# Mutating a nanobody against a Notoacmeibacter marinus cytochrome c domain

How does a binder grip a surface that is partly greasy and partly charged? This site, on a cytochrome c domain-containing protein from Notoacmeibacter marinus, mixes small alanines and branched hydrophobic residues with acidic side chains and an arginine. A partner has to cover the nonpolar parts without leaving polar groups buried and unpaired.

The target sequence is: MIDLLARKALAWAIVLFAVSDRAFASDEIDYGQVEIAIAAVGEVTADLDYGEYLAGECVSCHAVDGPKQAQIPAIAGRNREALIRAMVEYRTGFRKNKVMQTVMTTKGNEEIAALAAWYAAKER

The starting binder, a nanobody, is: QVQLVESGGGLVQPRGSLRLSCAASGFTISTSAMSWYRQAPGKEREMVSTIFPSGSKTNYSDSVKGRFTISRDNAKNTVYLHMNSLKPEDTAVYYCNAAFGFNSPWGQGTQVTVSS

A model of the two together, with the target as the first chain:
């Protein structure tokens, strides 16, 4: 009983040391930079017509009445600030999903503001 | 293709002044937060100042507050850092960055050297 708990504690300690070393050795994105990017999108006046236009390529997976696949999140009617955060996190690479990262790396702040406002305005 | 080109660095005496420029291409800075960073030899890159899209919201590190002023000219797609009362501790390579994400490149930077 004690031996199993000690082995788990050792594994966690090793992971913590490895993470600390790697965090100082790479060009990894600082979450402070992610927060700056989120705040900048928040200052953009959202264009709902532009959001509707852009959403034309999003709704095949993120349908307004709900996605057809369980692993695709339902985002219509979600909080606008939460949508901005998720999209910026994908664009910066902080949030991991190969498909969404590919989609979001081509979106600027005007596009994210517009999409977030459009989806947030939908009824659930 | 997103590019950022820093310029305006040089050798300056203590208490001197410099104006750095950051010319952006491949995107419009008007809706982006733009930041200046610096990296001295043997030290981590540190944030110096940020300017938000409104232009009136700015942040400064404590080490430069009151001496440096960040500004933007959206028509020229350019960000500036006006540096006054320079100290030897300000010696570093200065970089700008759009806080756009991992794909936002760093330029080569511009060297600022404050003689001792």
């Amino acid at each position: 009983m004690i031996d199993l708990l000690a082995r788990k504690a050792l594994a966690w300690a090793i992971v913590l040391f490895a993470v600390s070393d790697r965090a100082f050795a790479s060009d990894e994105i600082d979450y402070g930079q992610v927060e700056i990017a989120i705040a900048a999108v928040g200052e953009v006046t959202a264009d709902l017509d532009y959001g509707e236009y852009l959403a034309g390529e999003c709704v095949s997976c993120h349908a307004v009445d709900g996605p057809k696949q369980a692993q695709i999140p339902a985002i219509a009617g979600r909080n606008r600030e939460a949508l901005i955060r998720a999209m910026v996190e994908y664009r910066t690479g902080f949030r991991k999903n190969k498909v969404m990262q590919t989609v979001m790396t081509t979106k600027g702040n005007e596009e994210i503001a517009a999409l977030a406002a459009w989806y947030a305005a939908k009824e659930r | 293709q997103v590019q950022l080109v820093e310029s305006g660095g040089g050798l300056v005496q203590p208490r001197g002044s410099l104006r750095l420029s950051c010319a952006a291409s491949g995107f419009t800075i008007s809706t982006s937060a733009m930041s200046w960073y610096r990296q001295a030899p043997g030290k981590e890159r540190e944030m110096v100042s940020t300017i938000f899209p409104s232009g009136s919201k700015t942040n400064y590190s404590d080490s430069v507050k009151g001496r440096f002023t960040i500004s933007r000219d959206n028509a020229k797609n350019t960000v500036y850092l006006h540096m006054n009362s320079l100290k030897p501790e300000d010696t570093a390579v200065y970089y700008c960055n759009a806080a756009f994400g991992f794909n936002s490149p760093w330029g080569q930077g511009t060297q600022v050297t404050v003689s001792s």

All structures and binding outcomes here come from computation, and none from experiment. Residues are numbered sequentially along each chain, without an antibody numbering scheme. Each step mutates the parent, the best design so far, and is judged against it.

## Valine in place of Ser35

The binder's Ser35, in CDR1, has no steady contact with the target. With valine there, how well is the nanobody predicted to bind?

Probably better than before, and this variant becomes the parent. Val35 makes no steady contact either, but the binder's Trp106 now packs against target Phe24. The benefit may be indirect, with valine firming up the binding face.

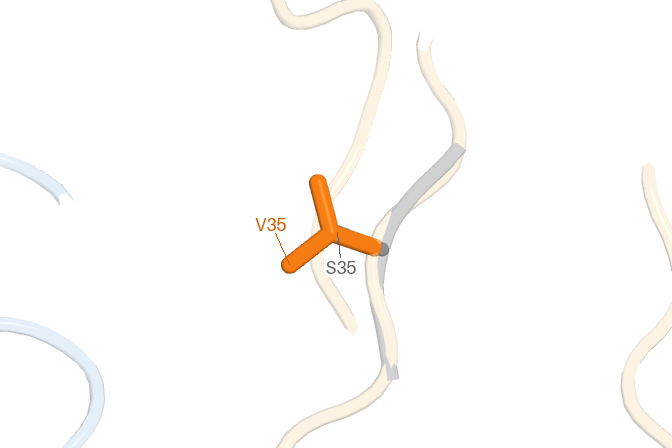
Valine in place of Ser35, with the old side chain gray and the new one orange; target residues, blue in the close-ups, are too distant to be drawn here. Dashes in these pictures mark polar contacts in a single prediction; the description keeps to bonds found in a majority of the models.

## Histidine in place of Ser54, glycine in place of Ala99, leucine in place of Phe102

Ser54, in CDR2, hydrogen-bonds to target Glu43 through both backbone and side chain. In CDR3, Ala99 packs on target Ile36 and Phe102 grazes target Thr105. Does the triple variant gain or lose predicted affinity?

It loses a great deal, and the parent stays. No reliable pose emerges. Histidine may disrupt the bonds to Glu43 and glycine may loosen CDR3, but their effects cannot be separated.

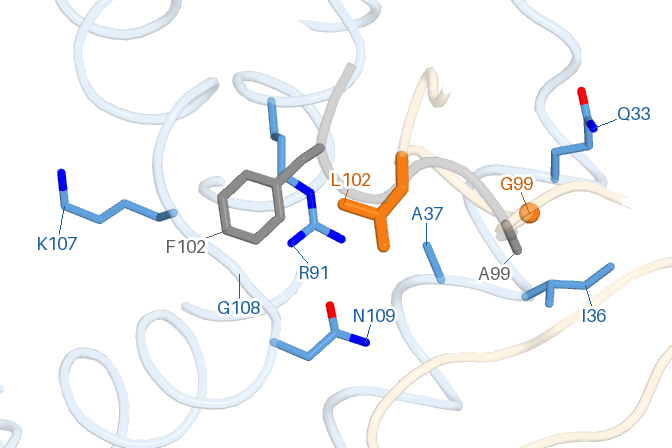
Leucine in place of Phe102 and glycine in place of Ala99, laid onto the parent's pose, with target Gln33, Ile36 and Arg91.

## Isoleucine in place of Phe52

Phe52, in CDR2, rests on Ile36, Ala39 and Ala40 of a target helix. Does isoleucine improve predicted binding?

No, it is far worse, and the parent is kept. The variant has no convincing placement on the target. Isoleucine is hydrophobic too, but its branched shape probably cannot cover this shallow patch as a flat ring does.

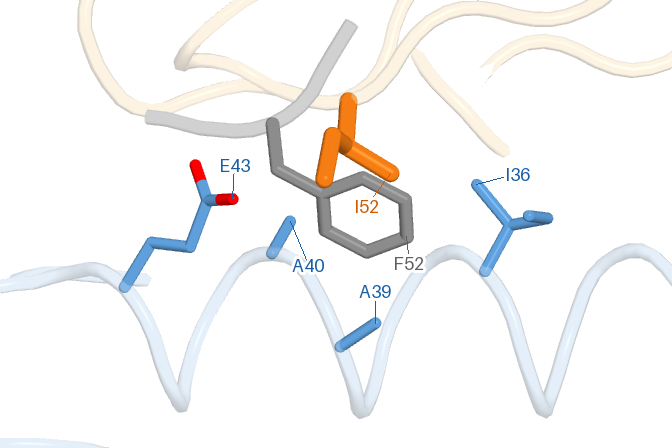
Isoleucine in place of Phe52, with target Ile36, Ala39, Ala40 and Glu43.

## Glutamate in place of Thr31, alanine in place of Pro53, glycine in place of Ser54

Thr31, in CDR1, packs on target Val44 and Glu110, and its backbone bonds to target Asn109. Pro53 lies against target Ala40 and Glu43, which Ser54 also holds. What is the computed effect on binding?

It is strongly unfavourable, so the mutations are dropped. The complex has no dependable pose. A new carboxylate could repel Glu110 while the other two mutations loosen CDR2, though none is tested alone.

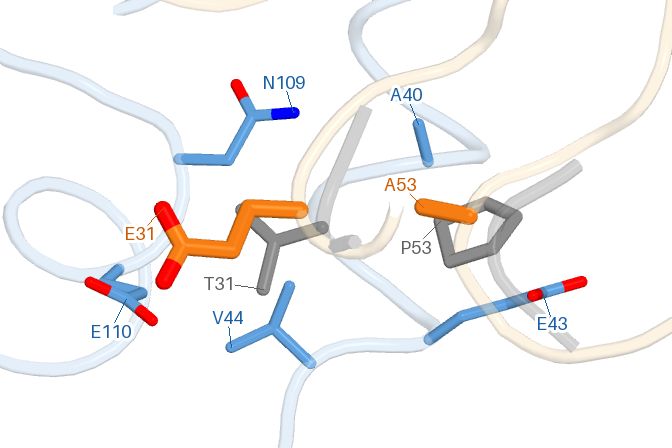
Glutamate in place of Thr31 and alanine in place of Pro53, laid onto the parent's pose, with target Glu43, Val44 and Glu110.

## Valine in place of Ala33

The binder's Ala33, in CDR1, lightly touches target Ile36 and Ala40. Does predicted binding survive valine intact?

No, it weakens sharply, and the parent stands. With no credible pose to inspect, the likeliest explanation is that two extra methyl groups crowd the target helix or the neighbouring binder residues.

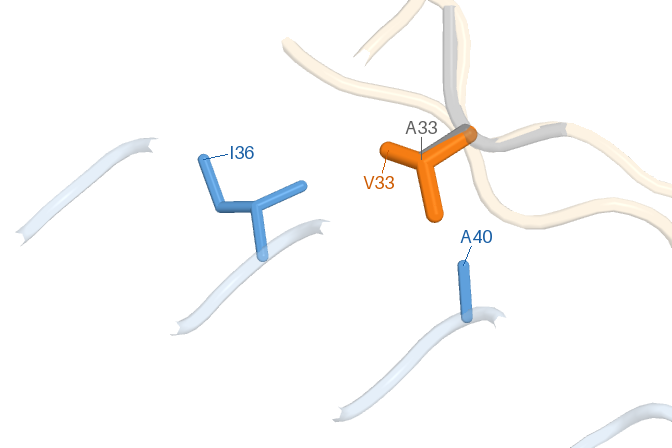
Valine in place of Ala33, laid onto the parent's pose, with target Ile36 and Ala40.

## Glutamine in place of Ser32, arginine in place of Phe52, histidine in place of Phe102

Ser32 brushes target Asn109, Phe52 covers the target's Ile36 patch, and Phe102 grazes target Thr105. How well is this variant expected to bind?

Probably less well than the parent, which remains. It finds no reliable pose. A charged arginine on a nonpolar patch is a plausible culprit, but the other mutations may contribute.

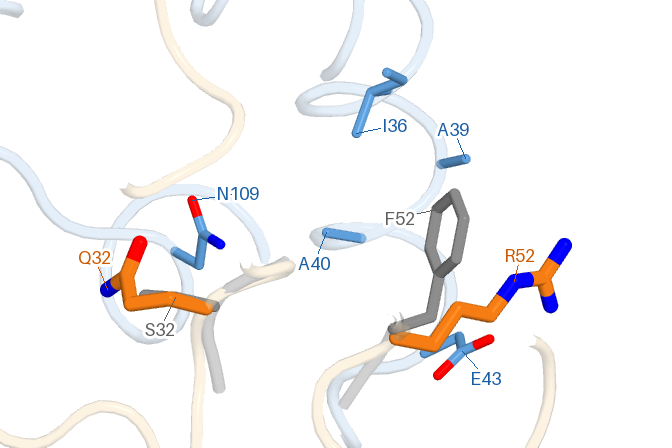
Arginine in place of Phe52 and glutamine in place of Ser32, laid onto the parent's pose, with target Ile36, Ala39, Ala40 and Asn109.

## Leucine in place of Phe102

Phe102 has only its glancing contact with target Thr105. With leucine as the sole mutation, is predicted affinity gained or lost?

Neither; it is about the same, and the parent is retained. The pose shifts, and Leu102 has no steady partner. The ring seems to matter little in this parent, so the earlier triple variant containing this leucine probably fails through its other mutations or their combination.

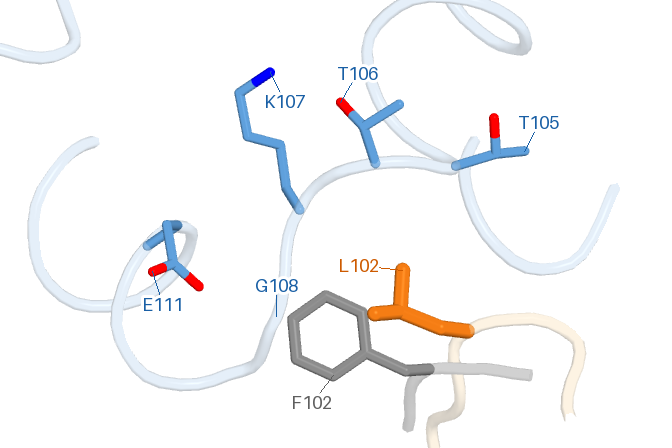
Leucine in place of Phe102, with target Thr105, Thr106, Lys107 and Gly108.

## Leucine in place of Phe52

Phe52 spans target Ile36, Ala39 and Ala40. Does leucine make the modelled binding better?

No, it is worse, and phenylalanine stays. Leu52 packs on target Ala39 and Glu43, leaving Ile36 and Ala40. The binder's Ser56 gains a hydrogen bond to Glu43, while Trp106 loses target Phe24. Leucine costs less than isoleucine, but neither seems to match the ring's breadth.

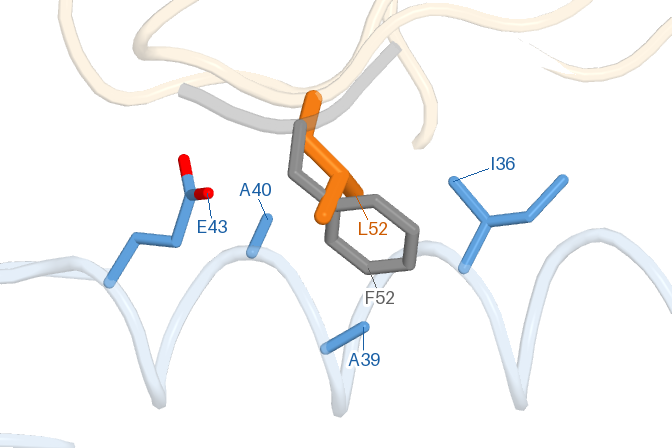
Leucine in place of Phe52, with target Ile36, Ala39, Ala40 and Glu43.

## Asparagine in place of Ser32, proline in place of Ala99, tyrosine in place of Phe100

Ser32 brushes target Asn109, Ala99 packs on target Ile36, and Phe100 skims target Gln33, Ala37, Arg91 and Thr92. What do these mutations do to predicted binding?

They improve it, and all three pass into the new parent. In a shifted pose, Asn32 stays peripheral and Pro99 packs on target Gln33. Tyr100 hydrogen-bonds to the backbone of target Glu28 and Asp30 and packs on Ile29, Gln33, Val34 and Thr92. The backbones of Tyr100 and Gly101 bond to target Arg91, while Trp106 leaves Phe24. A stiffer loop and a new hydroxyl could both help, but the credit cannot be divided here.

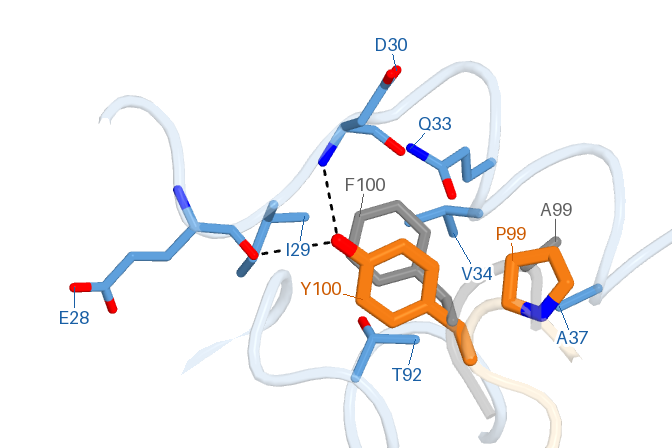
Tyrosine in place of Phe100 and proline in place of Ala99, with target Glu28, Ile29, Asp30 and Gln33.

## Leucine in place of Asn32

Asn32 makes only light contact with target Ala40 and Asn109. Does computed binding hold up with leucine?

Yes, and it improves, giving a new parent. Leu32 touches the same residues just as lightly. The pose shifts: Tyr100 packs on target Arg91 and gives up its bonds to Glu28 and Asp30, and the binder's Tyr37 stops packing on target Gln33. These contacts do not readily explain the gain.

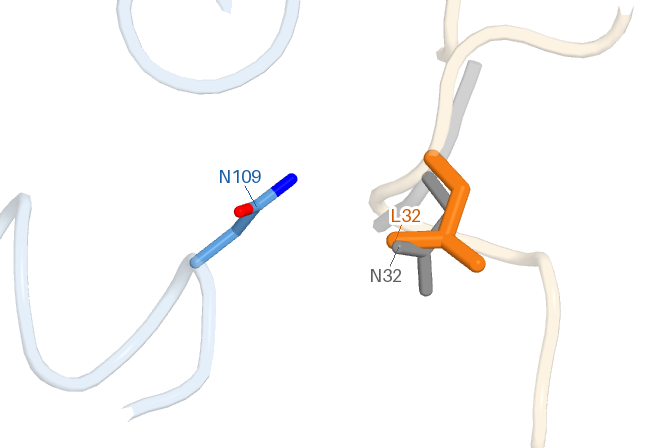
Leucine in place of Asn32, with target Asn109.

## Arginine in place of Asn103

Asn103, in CDR3, just reaches Asp27 in an acidic target loop. How well is the arginine variant predicted to bind?

Probably better, and it becomes the parent. Arg103 packs on target Phe24, and the salt bridge that appears with Asp27 comes from the binder's Arg45. Phe102 now packs on target Glu28 and pairs backbones with Ile29. The gain may reflect better seating of CDR3 along this loop.

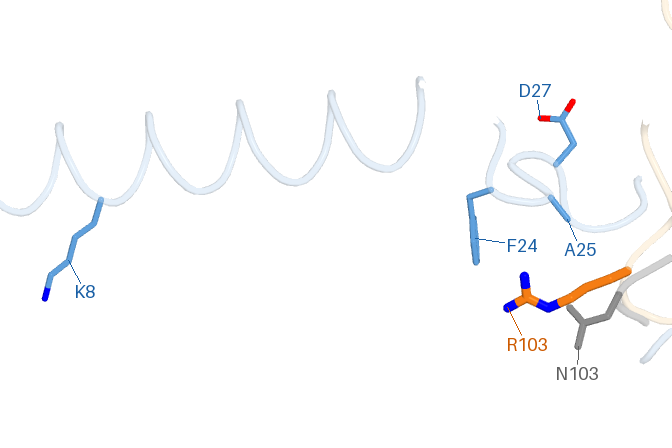
Arginine in place of Asn103, with target Phe24, Ala25 and Asp27.

## Alanine in place of Pro99

Pro99 packs on target Gln33 and Ile36. Does a return to alanine gain or lose modelled affinity?

It loses heavily, so proline stays. Ala99 touches only Ile36, and the pose moves. Tyr100 and Gly101 pick up contacts, but the binder loses Val35's packing on Ile36, Asn97's hydrogen bond to Gln33 and Arg45's salt bridge. Proline's ring probably holds CDR3 in a shape that supports these interactions.

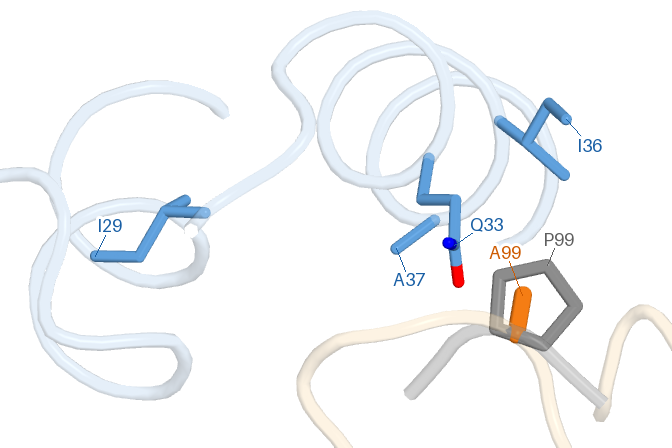
Alanine in place of Pro99, with target Ile29, Gln33, Ile36 and Ala37.

## Arginine in place of Tyr100, leucine in place of Phe102, leucine in place of Ser104

Tyr100 packs on target Arg91 and Gly108, with a backbone bond to Arg91. Phe102 lies on target Glu28 and Thr92 and pairs backbones with Ile29, which Ser104 grazes. Is binding expected to improve?

No, it falls steeply, and the parent is unchanged. No trustworthy pose is found. Arg100 may repel target Arg91, and Phe102 now has packing to lose, so leucine's earlier neutrality need not carry over.

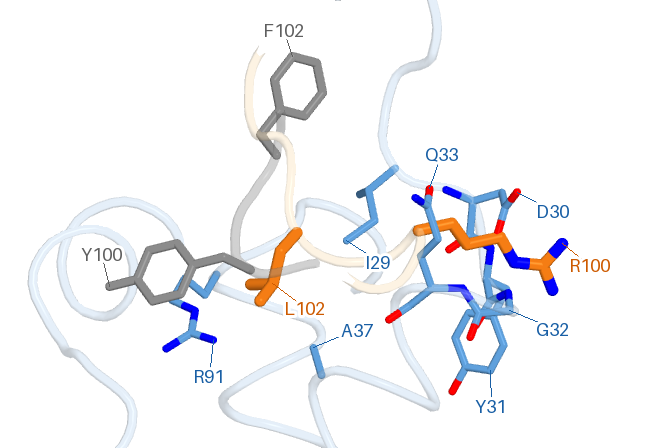
Arginine in place of Tyr100 and leucine in place of Phe102, laid onto the parent's pose, with target Ile29, Gln33 and Arg91.

## Leucine in place of Arg103

Arg103 leans on target Phe24. What is leucine's predicted effect on binding?

It is roughly neutral, and arginine is kept. Leu103 packs on target Glu28. Ser104 and Trp106 pair backbones with target Asp27 and Ala25 respectively, and Trp106 packs on Ser26. A positive charge at position 103 therefore seems dispensable, perhaps because these contacts compensate.

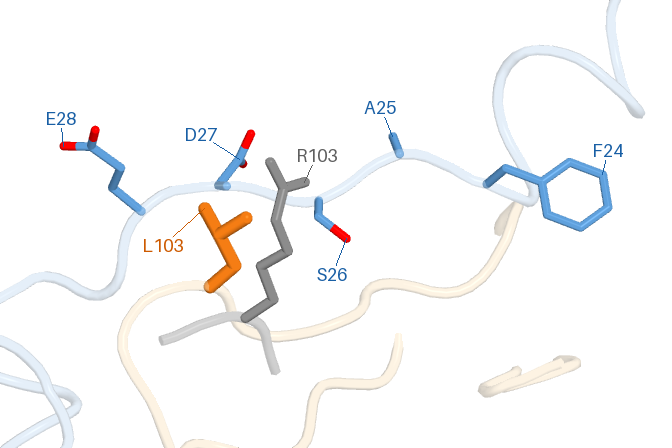
Leucine in place of Arg103, with the target stretch from Phe24 to Glu28.

## Tyrosine in place of Lys57

Lys57, in CDR2, lightly touches target Ala39 and Glu43. Does modelled binding come through this mutation intact?

No, it drops markedly, and the parent stays. The variant cannot be placed with confidence. Such faint contacts explain little, though losing a positive charge near Glu43 or adding a bulky ring could matter.

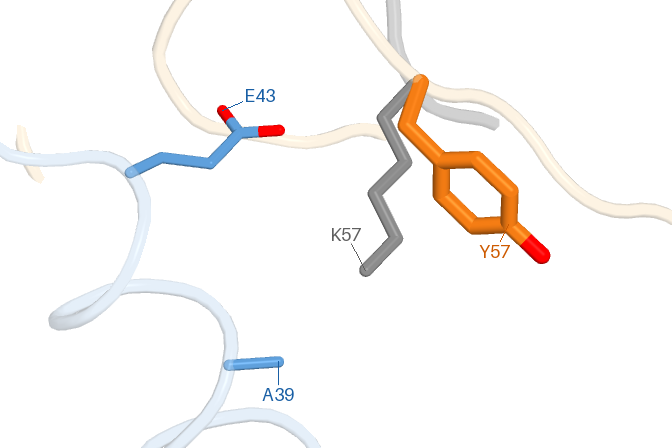
Tyrosine in place of Lys57, laid onto the parent's pose, with target Ala39 and Glu43.

## Arginine in place of Phe52, leucine in place of Pro53, tyrosine in place of Asn97

Phe52 and Pro53 together cover target Ile36, Ala39, Ala40 and Glu43, while Asn97 hydrogen-bonds to target Gln33. How well is this variant predicted to bind?

Probably far less well, and it is discarded. No convincing pose forms. All three mutations alter contacts with one helix, so any could be responsible, although losing Phe52 is costly even on its own.

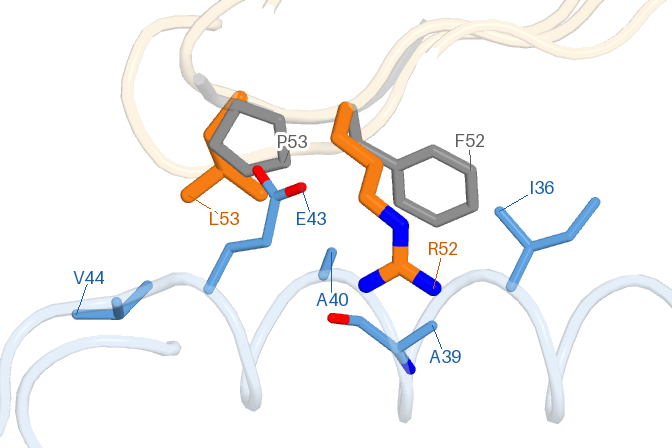
Arginine in place of Phe52 and leucine in place of Pro53, laid onto the parent's pose, with target Ile36, Ala39, Ala40 and Glu43.

## Isoleucine in place of Val35, leucine in place of Pro99, tyrosine in place of Arg103

Val35 packs on target Ile36, Pro99 on target Gln33 and Ile36, and Arg103 on target Phe24. Does computed affinity rise or fall?

It falls a long way, and the parent is retained. In a shifted pose, Ile35 meets Gln33, Leu99 adds target Ile29 to proline's partners, and Tyr103 only grazes Asp27. Pro53 loses Glu43, Phe102 loses Glu28, and Asn97's bond to Gln33 disappears. Extra bulk or the loss of proline's rigidity may unseat the binder.

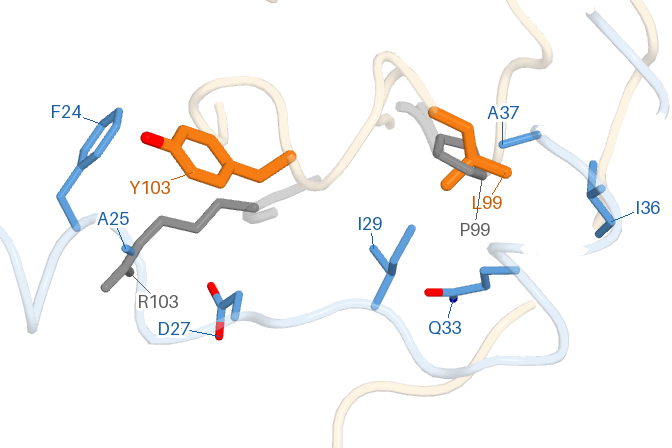
Leucine in place of Pro99 and tyrosine in place of Arg103, with target Phe24, Asp27, Ile29, Gln33 and Ile36.

## Arginine in place of Lys57, histidine in place of Tyr100, asparagine in place of Ser104

Lys57 brushes target Ala39 and Glu43, Tyr100 holds target Arg91 and touches Gly108, and Ser104 grazes target Ile29. Do these mutations strengthen predicted binding?

Yes, it goes up, and all three are kept. Arg57 preserves the charge and the light contacts. His100 adds a side-chain hydrogen bond to Arg91, and Asn104 pairs backbones with target Asp27. Arg103 packs on Asp27 and Glu28 and Trp106 bonds to the backbone of target Ser26, while Arg45 loses its salt bridge. Better polar pairing is a plausible cause, though no mutation is isolated.

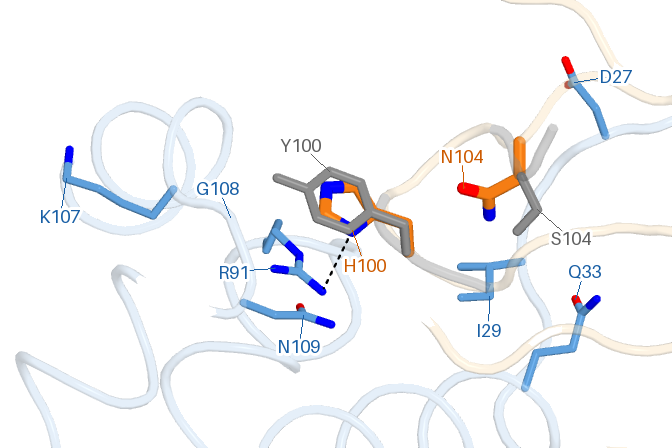
Histidine in place of Tyr100 and asparagine in place of Ser104, with target Asp27, Ile29 and Arg91.

## What this target wants from a binder

That variant is the best design overall, with a confidently modelled interface and far better predicted binding than the start.

Its sequence is: QVQLVESGGGLVQPRGSLRLSCAASGFTISTLAMVWYRQAPGKEREMVSTIFPSGSRTNYSDSVKGRFTISRDNAKNTVYLHMNSLKPEDTAVYYCNAPHGFRNPWGQGTQVTVSS

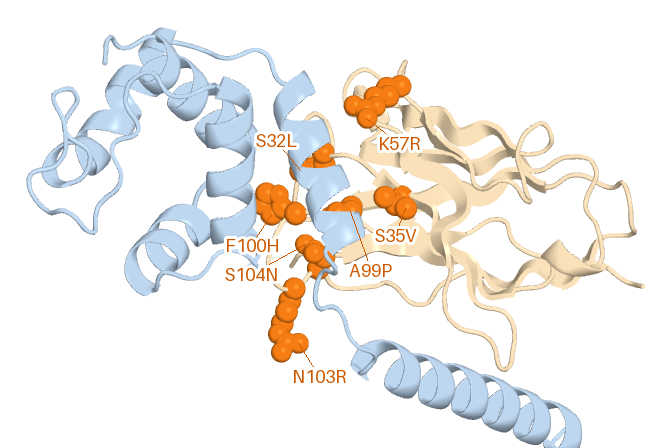
The whole final complex, with the target pale blue, the binder pale orange and the side chains that differ from the start as orange spheres.

Along the target helix from Gln33 to Glu43, the predictions favor a broad aromatic ring at binder position 52, a rigid proline at 99 and a small alanine at 33. Val35 and Pro53 add compact nonpolar packing, while Tyr37 and Ser54 hydrogen-bond to target Gln33 and Glu43 respectively. Nearby, Thr31 meets target Val44, Asn109 and Glu110. Leucine is favored over asparagine at 32, and the better designs keep a basic residue at 57.

On the CDR3 side, the predictions favor a ring at 100 that can pack and hydrogen-bond at target Arg91. Phe102, Asn104 and the framework's Trp106 bond to the target backbone between Ser26 and Ile29. Arg103 ends up in salt bridges with target Asp27 and Glu28, although leucine does about as well in the preceding parent.

The predictions argue against aliphatic replacements for Phe52, valine at 33, alanine at 99 and tyrosine at 57. Like charges beside target Arg91 or Glu110 also look risky, though they appear only alongside other mutations. Even positions that hardly touch the target deserve care, since several of them change predicted binding considerably.